Biochemist: The target is a RidA family protein from Comamonadaceae.

Target sequence: MFVSGATAGTAAPYDTAQQTRIVFDKILARLAEHGATRDDIRKLTVFLTDIREYALFSEVRNQLFADSPAPPASSAVEARLGSASVRVEIEAIAVRLGG

Starting minibinder: SIDEEIAARALELEKRLLRAIMRGEEVDEAALEEFLRLEVEYYRRMEEKGRKDKAFKAYLNVVGVAESFRPRGQSELADRLLRSLSRKLERIRQ

Modelled complex:
């Protein structure tokens, strides 16, 4: 299951950590529609408008997966995103462990 | 180690490919072919060592790049990459 590039949207707060939380909420909601959870996420691909803000992304990711026995692999790259307000875009690959 | 060198080079190519995809740049086909070759080689070496977790991550790295092409209008390239990956991994599992 692939969750195509999710962003916090054009009205999102100008705060990479807050945008990351919003994006993960969207990804988790999409996974839940298919009976999948955060523990089914195996790979994240992360696009940051400013790679120097990686820690703001990674701190949120680490909190979300803090008690996970198998946290996902992550690849992060700097990229221009579609709106000046968008700080982060995340794509996810999930594989259902139960199925 | 050789395994670490393969993984590091593959990661460098993965990032280069992803940056080019996001910028809408022409795909460097040689880089894509080398990326596939390295991830398949890493997969093979990890399978031989019983490290199915690391082999699966190599598989996912290729899938991630392939799926990044689709929203950017290159689903045929994604399909070709995934078919090539599948053929190569099937040979390894035999």
């Amino acid at each position: 299951m692939f969750v195509s590039g999710a962003t916090a949207g054009t009205a999102a707060p100008y705060d990479t950590a807050q945008q990351t939380r919003i994006v993960f909420d969207k990804i988790l909601a999409r996974l839940a529609e298919h009976g999948a959870t955060r523990d089914d996420i195996r790979k994240l691909t992360v696009f940051l408008t400013d790679i120097r803000e990686y820690a703001l992304f990674s701190e949120v990711r680490n909190q979300l997966f803090a008690d996970s026995p198998a946290p996902p692999a992550s690849s992060a790259v700097e990229a221009r995103l579609g709106s000046a307000s968008v700080r982060v875009e995340i794509e996810a690959i999930a594989v259902r462990l139960g199925g | 180690s050789i395994d670490e060198e393969i993984a590091a080079r593959a990661l460098e190519l993965e990032k280069r490919l992803l940056r080019a995809i996001m910028r809408g740049e022409e795909v460097d086909e040689a880089a894509l072919e080398e990326f596939l070759r390295l991830e398949v080689e890493y997969y093979r070496r990890m399978e031989e060592k019983g490290r199915k977790d690391k082999a699966f991550k190599a598989y996912l790295n290729v899938v991630g790049v392939a799926e990044s092409f689709r929203p950017r209008g290159q689903s045929e390239l994604a399909d070709r990459l995934l078919r090539s990956l599948s053929r190569k991994l099937e040979r390894i599992r035999q």

Structural biologist: Every structure and binding effect here is predicted by computation, and none is measured.

Biochemist: The first step is Leu18Gln, in the binder's first helix. The leucine rests against the target's Thr45, Phe47 and Val77. Does the swap favour or disfavour complex formation?

Structural biologist: It is predicted to disfavour it, and no reliable pose emerges. Those strand residues form a largely nonpolar patch, which a polar amide probably covers poorly. The starting design remains our reference, the best so far.

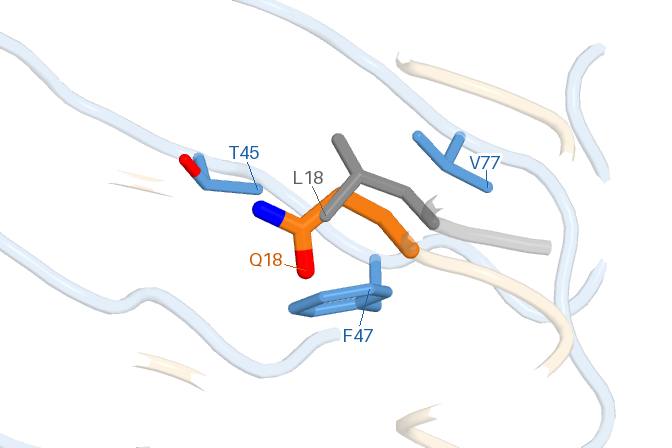
Leu18Gln beside target Thr45, Phe47 and Val77, with the old side chain gray, the new one orange and target residues blue. In every panel, a dashed line is a polar contact in that particular model; the description keeps to bonds found in a majority of the models.

Biochemist: Glu14, on the same helix, forms a salt bridge with target Lys43 and a hydrogen bond to target Ser75. How does affinity change with Glu14Arg?

Structural biologist: Predicted affinity falls sharply, and the binder's placement becomes uncertain. Putting a positive charge where an acid meets the lysine likely turns attraction into repulsion.

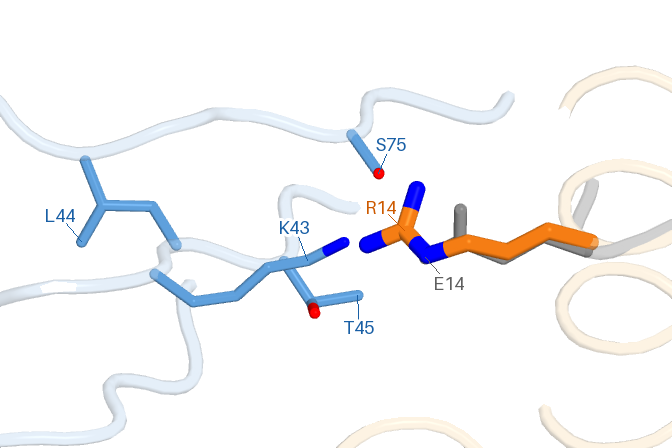
Glu14Arg laid onto the earlier pose, near target Lys43, Thr45 and Ser75.

Biochemist: In the binder's third helix, Leu60 lies against target Arg42, Lys43 and Ile93. Is Leu60Gln better, worse or the same?

Structural biologist: Far worse in the prediction, with no dependable pose. Arginine and lysine have long hydrocarbon stems beneath their charges, and leucine probably suits that greasy surface better than glutamine does.

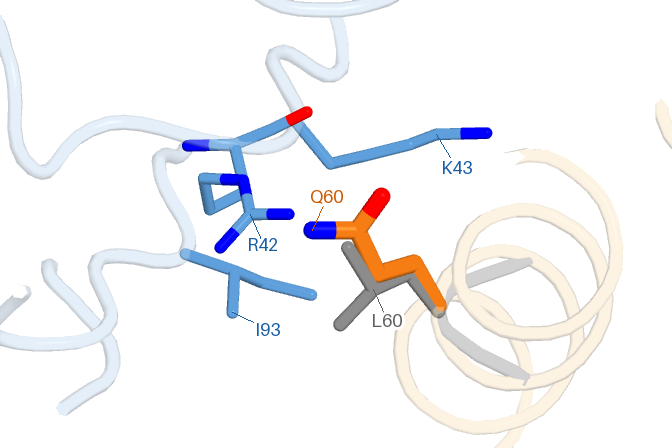
Leu60Gln laid onto the earlier pose, with target Arg42, Lys43 and Ile93.

Biochemist: The binder's Arg19 leans on target Val77. Characterise the effect of Arg19Lys.

Structural biologist: Roughly neutral for predicted binding. Lysine also reaches Val77, presumably because it has a similar stem, though binder Phe56 loses touch with target Val95. We keep arginine.

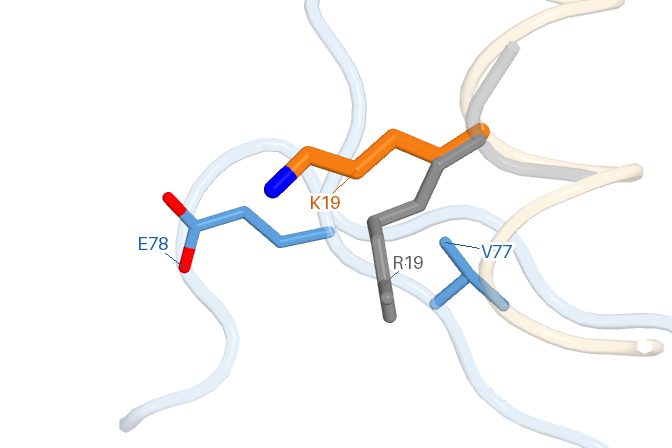
Arg19Lys near target Val77 and Glu78.

Biochemist: Gly64, in the third helix, only grazes target Ile93. Does Gly64Glu favour the complex?

Structural biologist: It strongly disfavours the modelled complex, leaving no trustworthy pose. Glutamate may be too large for the space, and its charge could end up near target Glu91.

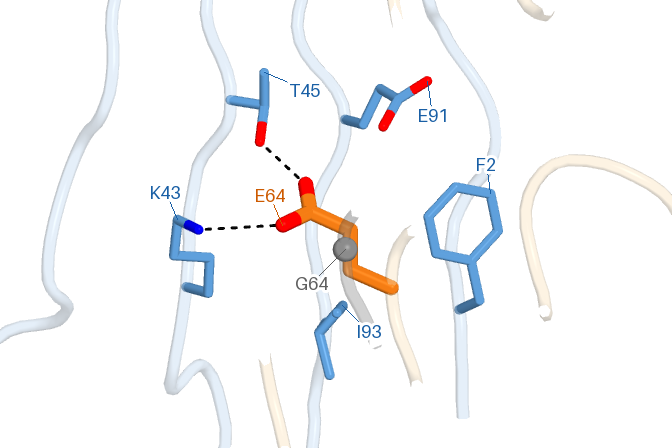
Gly64Glu among target Lys43, Thr45, Glu91 and Ile93.

Biochemist: Further along that helix, Glu67 touches target Phe2. What does Glu67Asp do to affinity?

Structural biologist: Predicted affinity holds about steady. The shorter acid touches target Val3 instead, so exact reach seems to matter little here. The reference is unchanged.

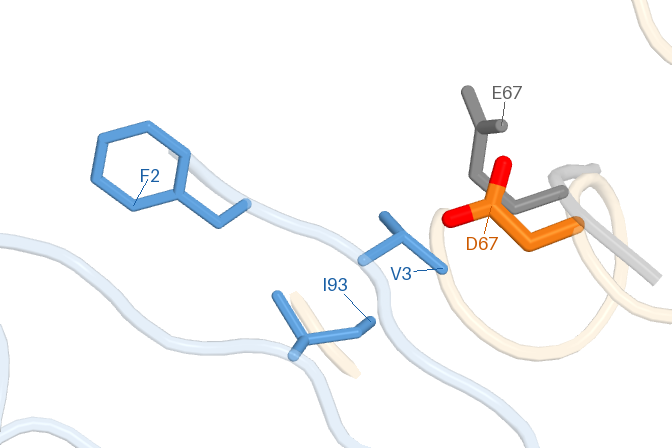
Glu67Asp near target Phe2, Val3 and Ile93.

Biochemist: Back to Glu14, the partner of target Lys43 and Ser75. How does Glu14Leu compare with the reference?

Structural biologist: It is predicted to be much worse, without a settled pose. Leucine can form neither the salt bridge nor the hydrogen bond, so losing those appears costly even without charge repulsion.

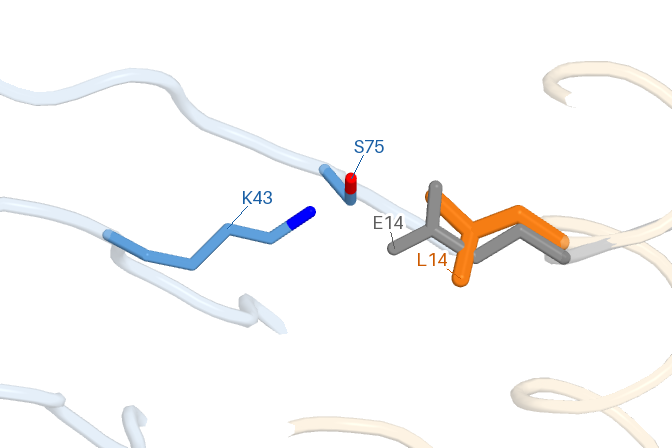
Glu14Leu laid onto the earlier pose, beside target Lys43 and Ser75.

Biochemist: This step combines Phe56Glu and Ser68Arg in the third helix. Phe56 sits against target Arg42 and Val95, while Ser68 hydrogen-bonds to target Glu91. What is their effect?

Structural biologist: Favourable: predicted binding improves, and this becomes the reference. Arg68 lies against target Phe47 and forms salt bridges with target Glu89 and Glu91. Glu56 only brushes Arg42, and binder Arg19 slips off target Val77. A long cation meeting those acids is a plausible explanation, but the swaps arrive together, so neither can take the credit alone.

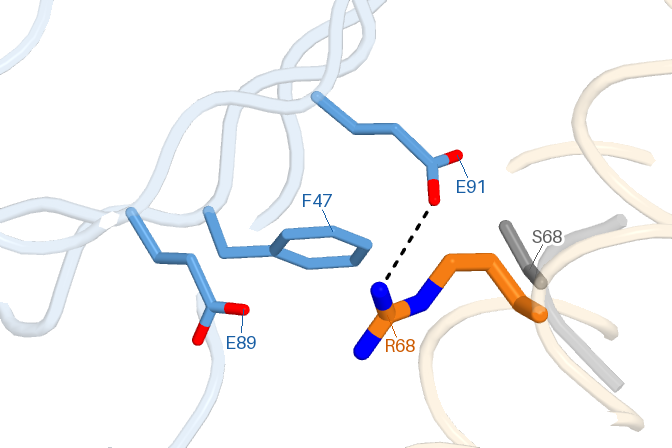
Ser68Arg with target Phe47, Glu89 and Glu91.

Biochemist: Leu18 covers target Thr45, Phe47 and Val77. Is complex formation favoured by Leu18Lys?

Structural biologist: It is heavily disfavoured in the prediction, and the pose is unreliable. As with glutamine, a polar tip probably fits this patch badly, and burying a charge would cost more still.

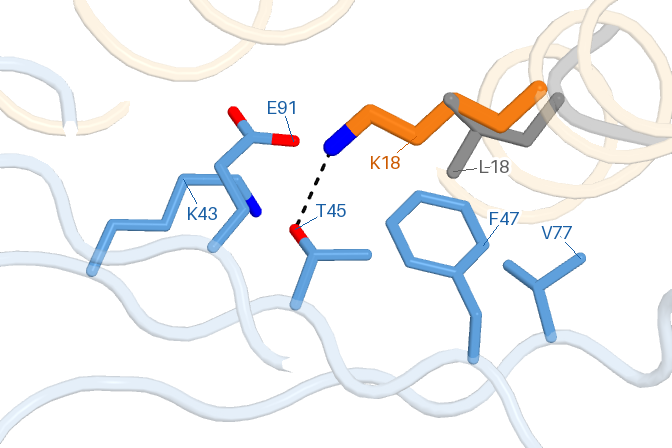
Leu18Lys among target Lys43, Thr45, Phe47, Val77 and Glu91.

Biochemist: Describe the affinity change when Glu14Asn replaces the acid that binds target Lys43 and Ser75.

Structural biologist: Computed affinity drops steeply, with no clear placement. Asparagine can hydrogen-bond, but it is shorter and uncharged, which suggests that polarity alone is insufficient.

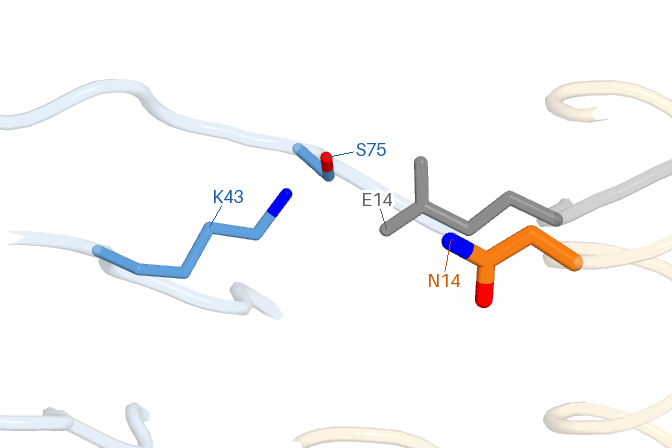
Glu14Asn beside target Lys43 and Ser75.

Biochemist: Now Glu14Arg comes with Val63Ile. Glu14 pairs with target Lys43 and Ser75, and Val63, in the third helix, contacts target Met1 and Ile93. Better, worse or the same?

Structural biologist: Predicted to be far worse, again without a credible pose. Glu14Arg is very damaging by itself earlier, so it could explain this, and we learn little about isoleucine.

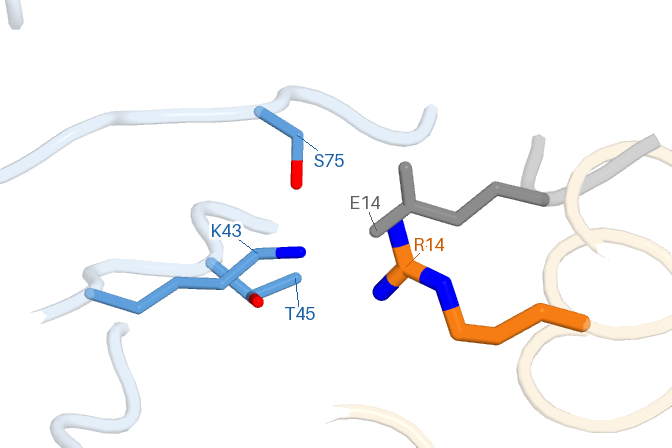
Glu14Arg near target Lys43, Thr45 and Ser75.

Biochemist: What is the effect of Val63Leu alone, where valine meets target Met1 and Ile93?

Structural biologist: Neutral: modelled binding is about the same. Leucine keeps both neighbours, so the spot seems to accept either hydrophobic side chain. Valine stays.

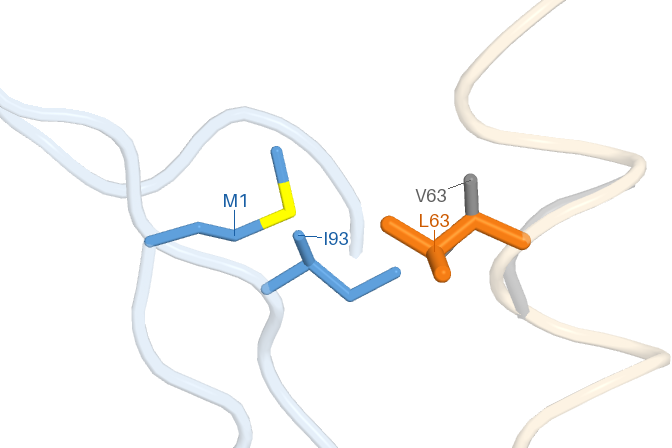
Val63Leu with target Met1 and Ile93.

Biochemist: In the current reference, Leu60 rests on target Arg42 and Lys43. Does Leu60Gln favour the complex in this background?

Structural biologist: It is again predicted to disfavour it strongly, and the pose is in doubt. The swaps at 56 and 68 evidently don't remove the need for nonpolar contact here.

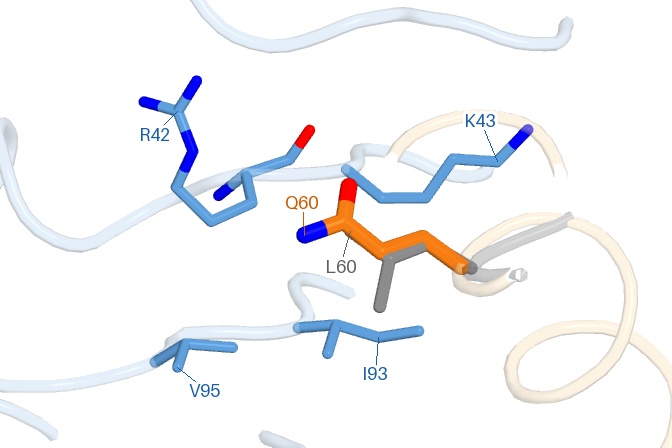
Leu60Gln laid onto the earlier pose, near target Arg42, Lys43, Ile93 and Val95.

Biochemist: Gly64 makes only glancing contact with target Glu91 and Ile93. How does affinity respond to Gly64Ala?

Structural biologist: Predicted affinity rises greatly, and we carry alanine forward. It nestles against target Lys43, and binder Arg19 regains its contact with target Val77. A methyl group probably fills a gap too tight for glutamate, and alanine also stabilises helices better than glycine.

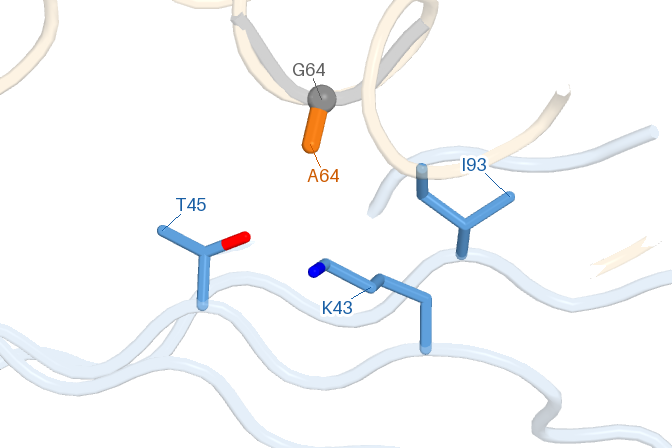
Gly64Ala with target Lys43, Thr45 and Ile93.

Biochemist: Met22, in the first helix, lies across target Phe47 and Ala79. Is Met22Glu better, worse or the same?

Structural biologist: Much worse, by prediction. Glutamate still touches both, but it brings a negative charge close to target Glu89. That repulsion, along with a less hydrophobic cover for Phe47, likely explains the loss.

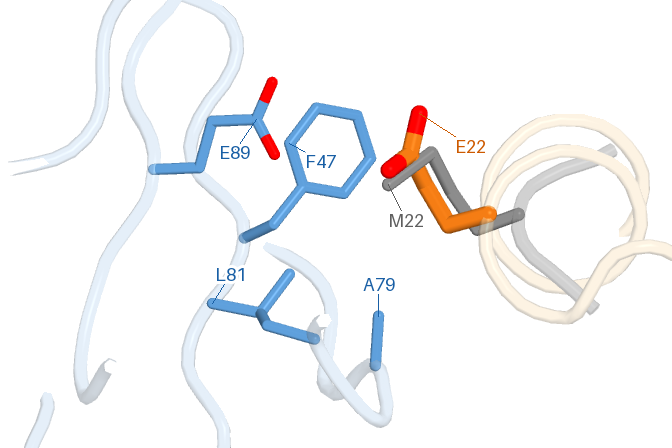
Met22Glu among target Phe47, Ala79, Leu81 and Glu89.

Biochemist: Characterise Lys57Gln together with Leu60Arg. In the third helix, Lys57 skims target Ala73, and Leu60 contacts target Arg42 and Lys43.

Structural biologist: Very unfavourable for predicted binding, with no convincing pose. Arginine would put a positive charge beside those basic residues, and glutamine at 60 also fares badly. I suspect that position, though the swaps aren't separated.

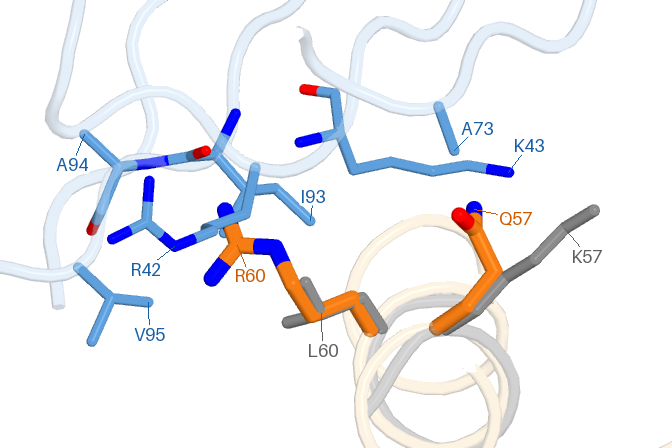
Leu60Arg and Lys57Gln laid onto the earlier pose, near target Arg42, Lys43, Ala73 and Ile93.

Biochemist: Ile2, at the start of the first helix, has no consistent contact with the target. Is the complex favoured by Ile2Arg?

Structural biologist: Predicted formation is essentially unaffected. Arginine finds no lasting partner either, probably because it sits away from the interface. The reference stands.

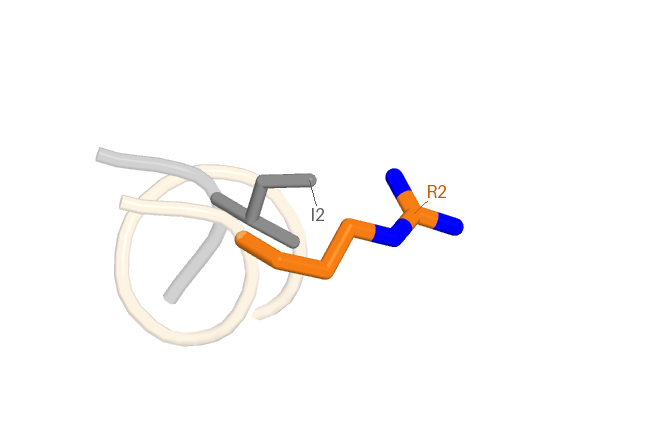
Ile2Arg, with no target residue close enough to draw.

Biochemist: Pro71, in the third helix, also lacks a steady target contact. Describe the affinity change with Pro71Arg.

Structural biologist: Predicted affinity rises, giving a new reference. Arg71 forms a salt bridge with target Glu91, adding positive charge at the acidic patch that binder Arg68 already engages. Removing proline may also ease the helix.

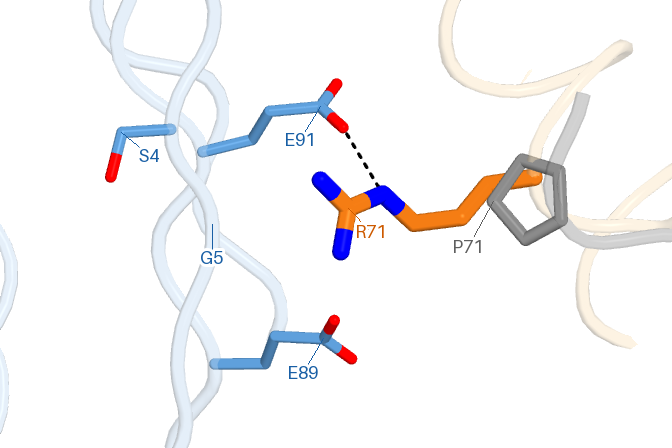
Pro71Arg near target Ser4, Gly5, Glu89 and Glu91.

Biochemist: Take Arg19Tyr with Arg68Lys. Arg19 touches target Val77, while Arg68 contacts target Phe47 and pairs with target Glu89 and Glu91. Better, worse or the same?

Structural biologist: Worse in the prediction, so both arginines stay. Tyr19 still meets Val77, and Lys68 keeps the Phe47 contact and the salt bridges while also pressing against Glu91. Binder Leu18 does lose target Thr45, but the contacts don't clearly explain the decline or say which swap causes it.

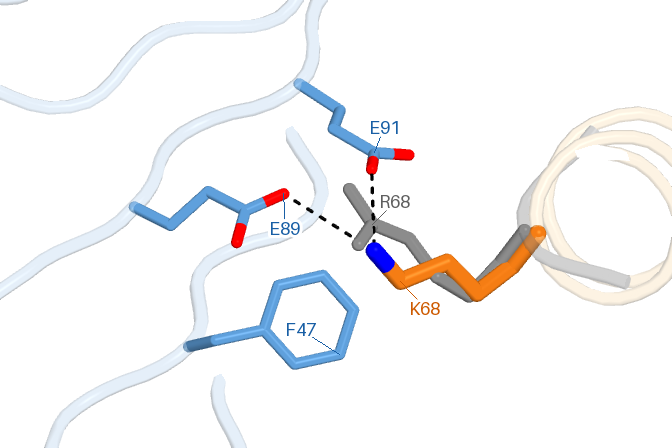
Arg68Lys with target Phe47, Glu89 and Glu91.

Biochemist: Which design is best overall?

Structural biologist: The one carrying Phe56Glu, Gly64Ala, Ser68Arg and Pro71Arg. Its predicted binding is far better than that of the start, and its interface is modelled with confidence. Here binder Glu56 forms a salt bridge with target Arg42.

Final sequence: SIDEEIAARALELEKRLLRAIMRGEEVDEAALEEFLRLEVEYYRRMEEKGRKDKAEKAYLNVVAVAERFRRRGQSELADRLLRSLSRKLERIRQ

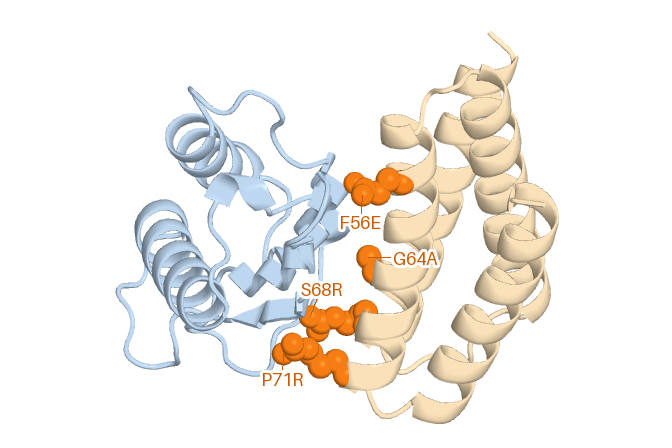
The final complex, with the target pale blue, the binder pale orange and the side chains that differ from the start as orange spheres.

Biochemist: So what does this target want from a binder?

Structural biologist: The predictions favour two helices laid across its strands, matching a surface that has basic, nonpolar and acidic parts. At the basic part, they favour binder Glu14 pairing with target Lys43 and Ser75, and a hydrophobic Leu60 against the stem of target Arg42. Binder Asn61 also hydrogen-bonds to Lys43, though it is never varied.

Over target Thr45, Phe47, Val77 and Ala79, they favour nonpolar side chains, binder Leu18 and Met22. Binder position 64 does best with a small alanine. Facing target Glu89 and Glu91, long positive side chains are preferred, with arginine at 71 supported on its own and arginine at 68 only in paired swaps. Conservative changes at binder positions 19, 63 and 67 make little difference.

The predictions argue against giving up the acid at 14, putting polar or charged groups at 18 or 60, crowding 64 with glutamate, or placing an acid at 22 next to the target's Glu89.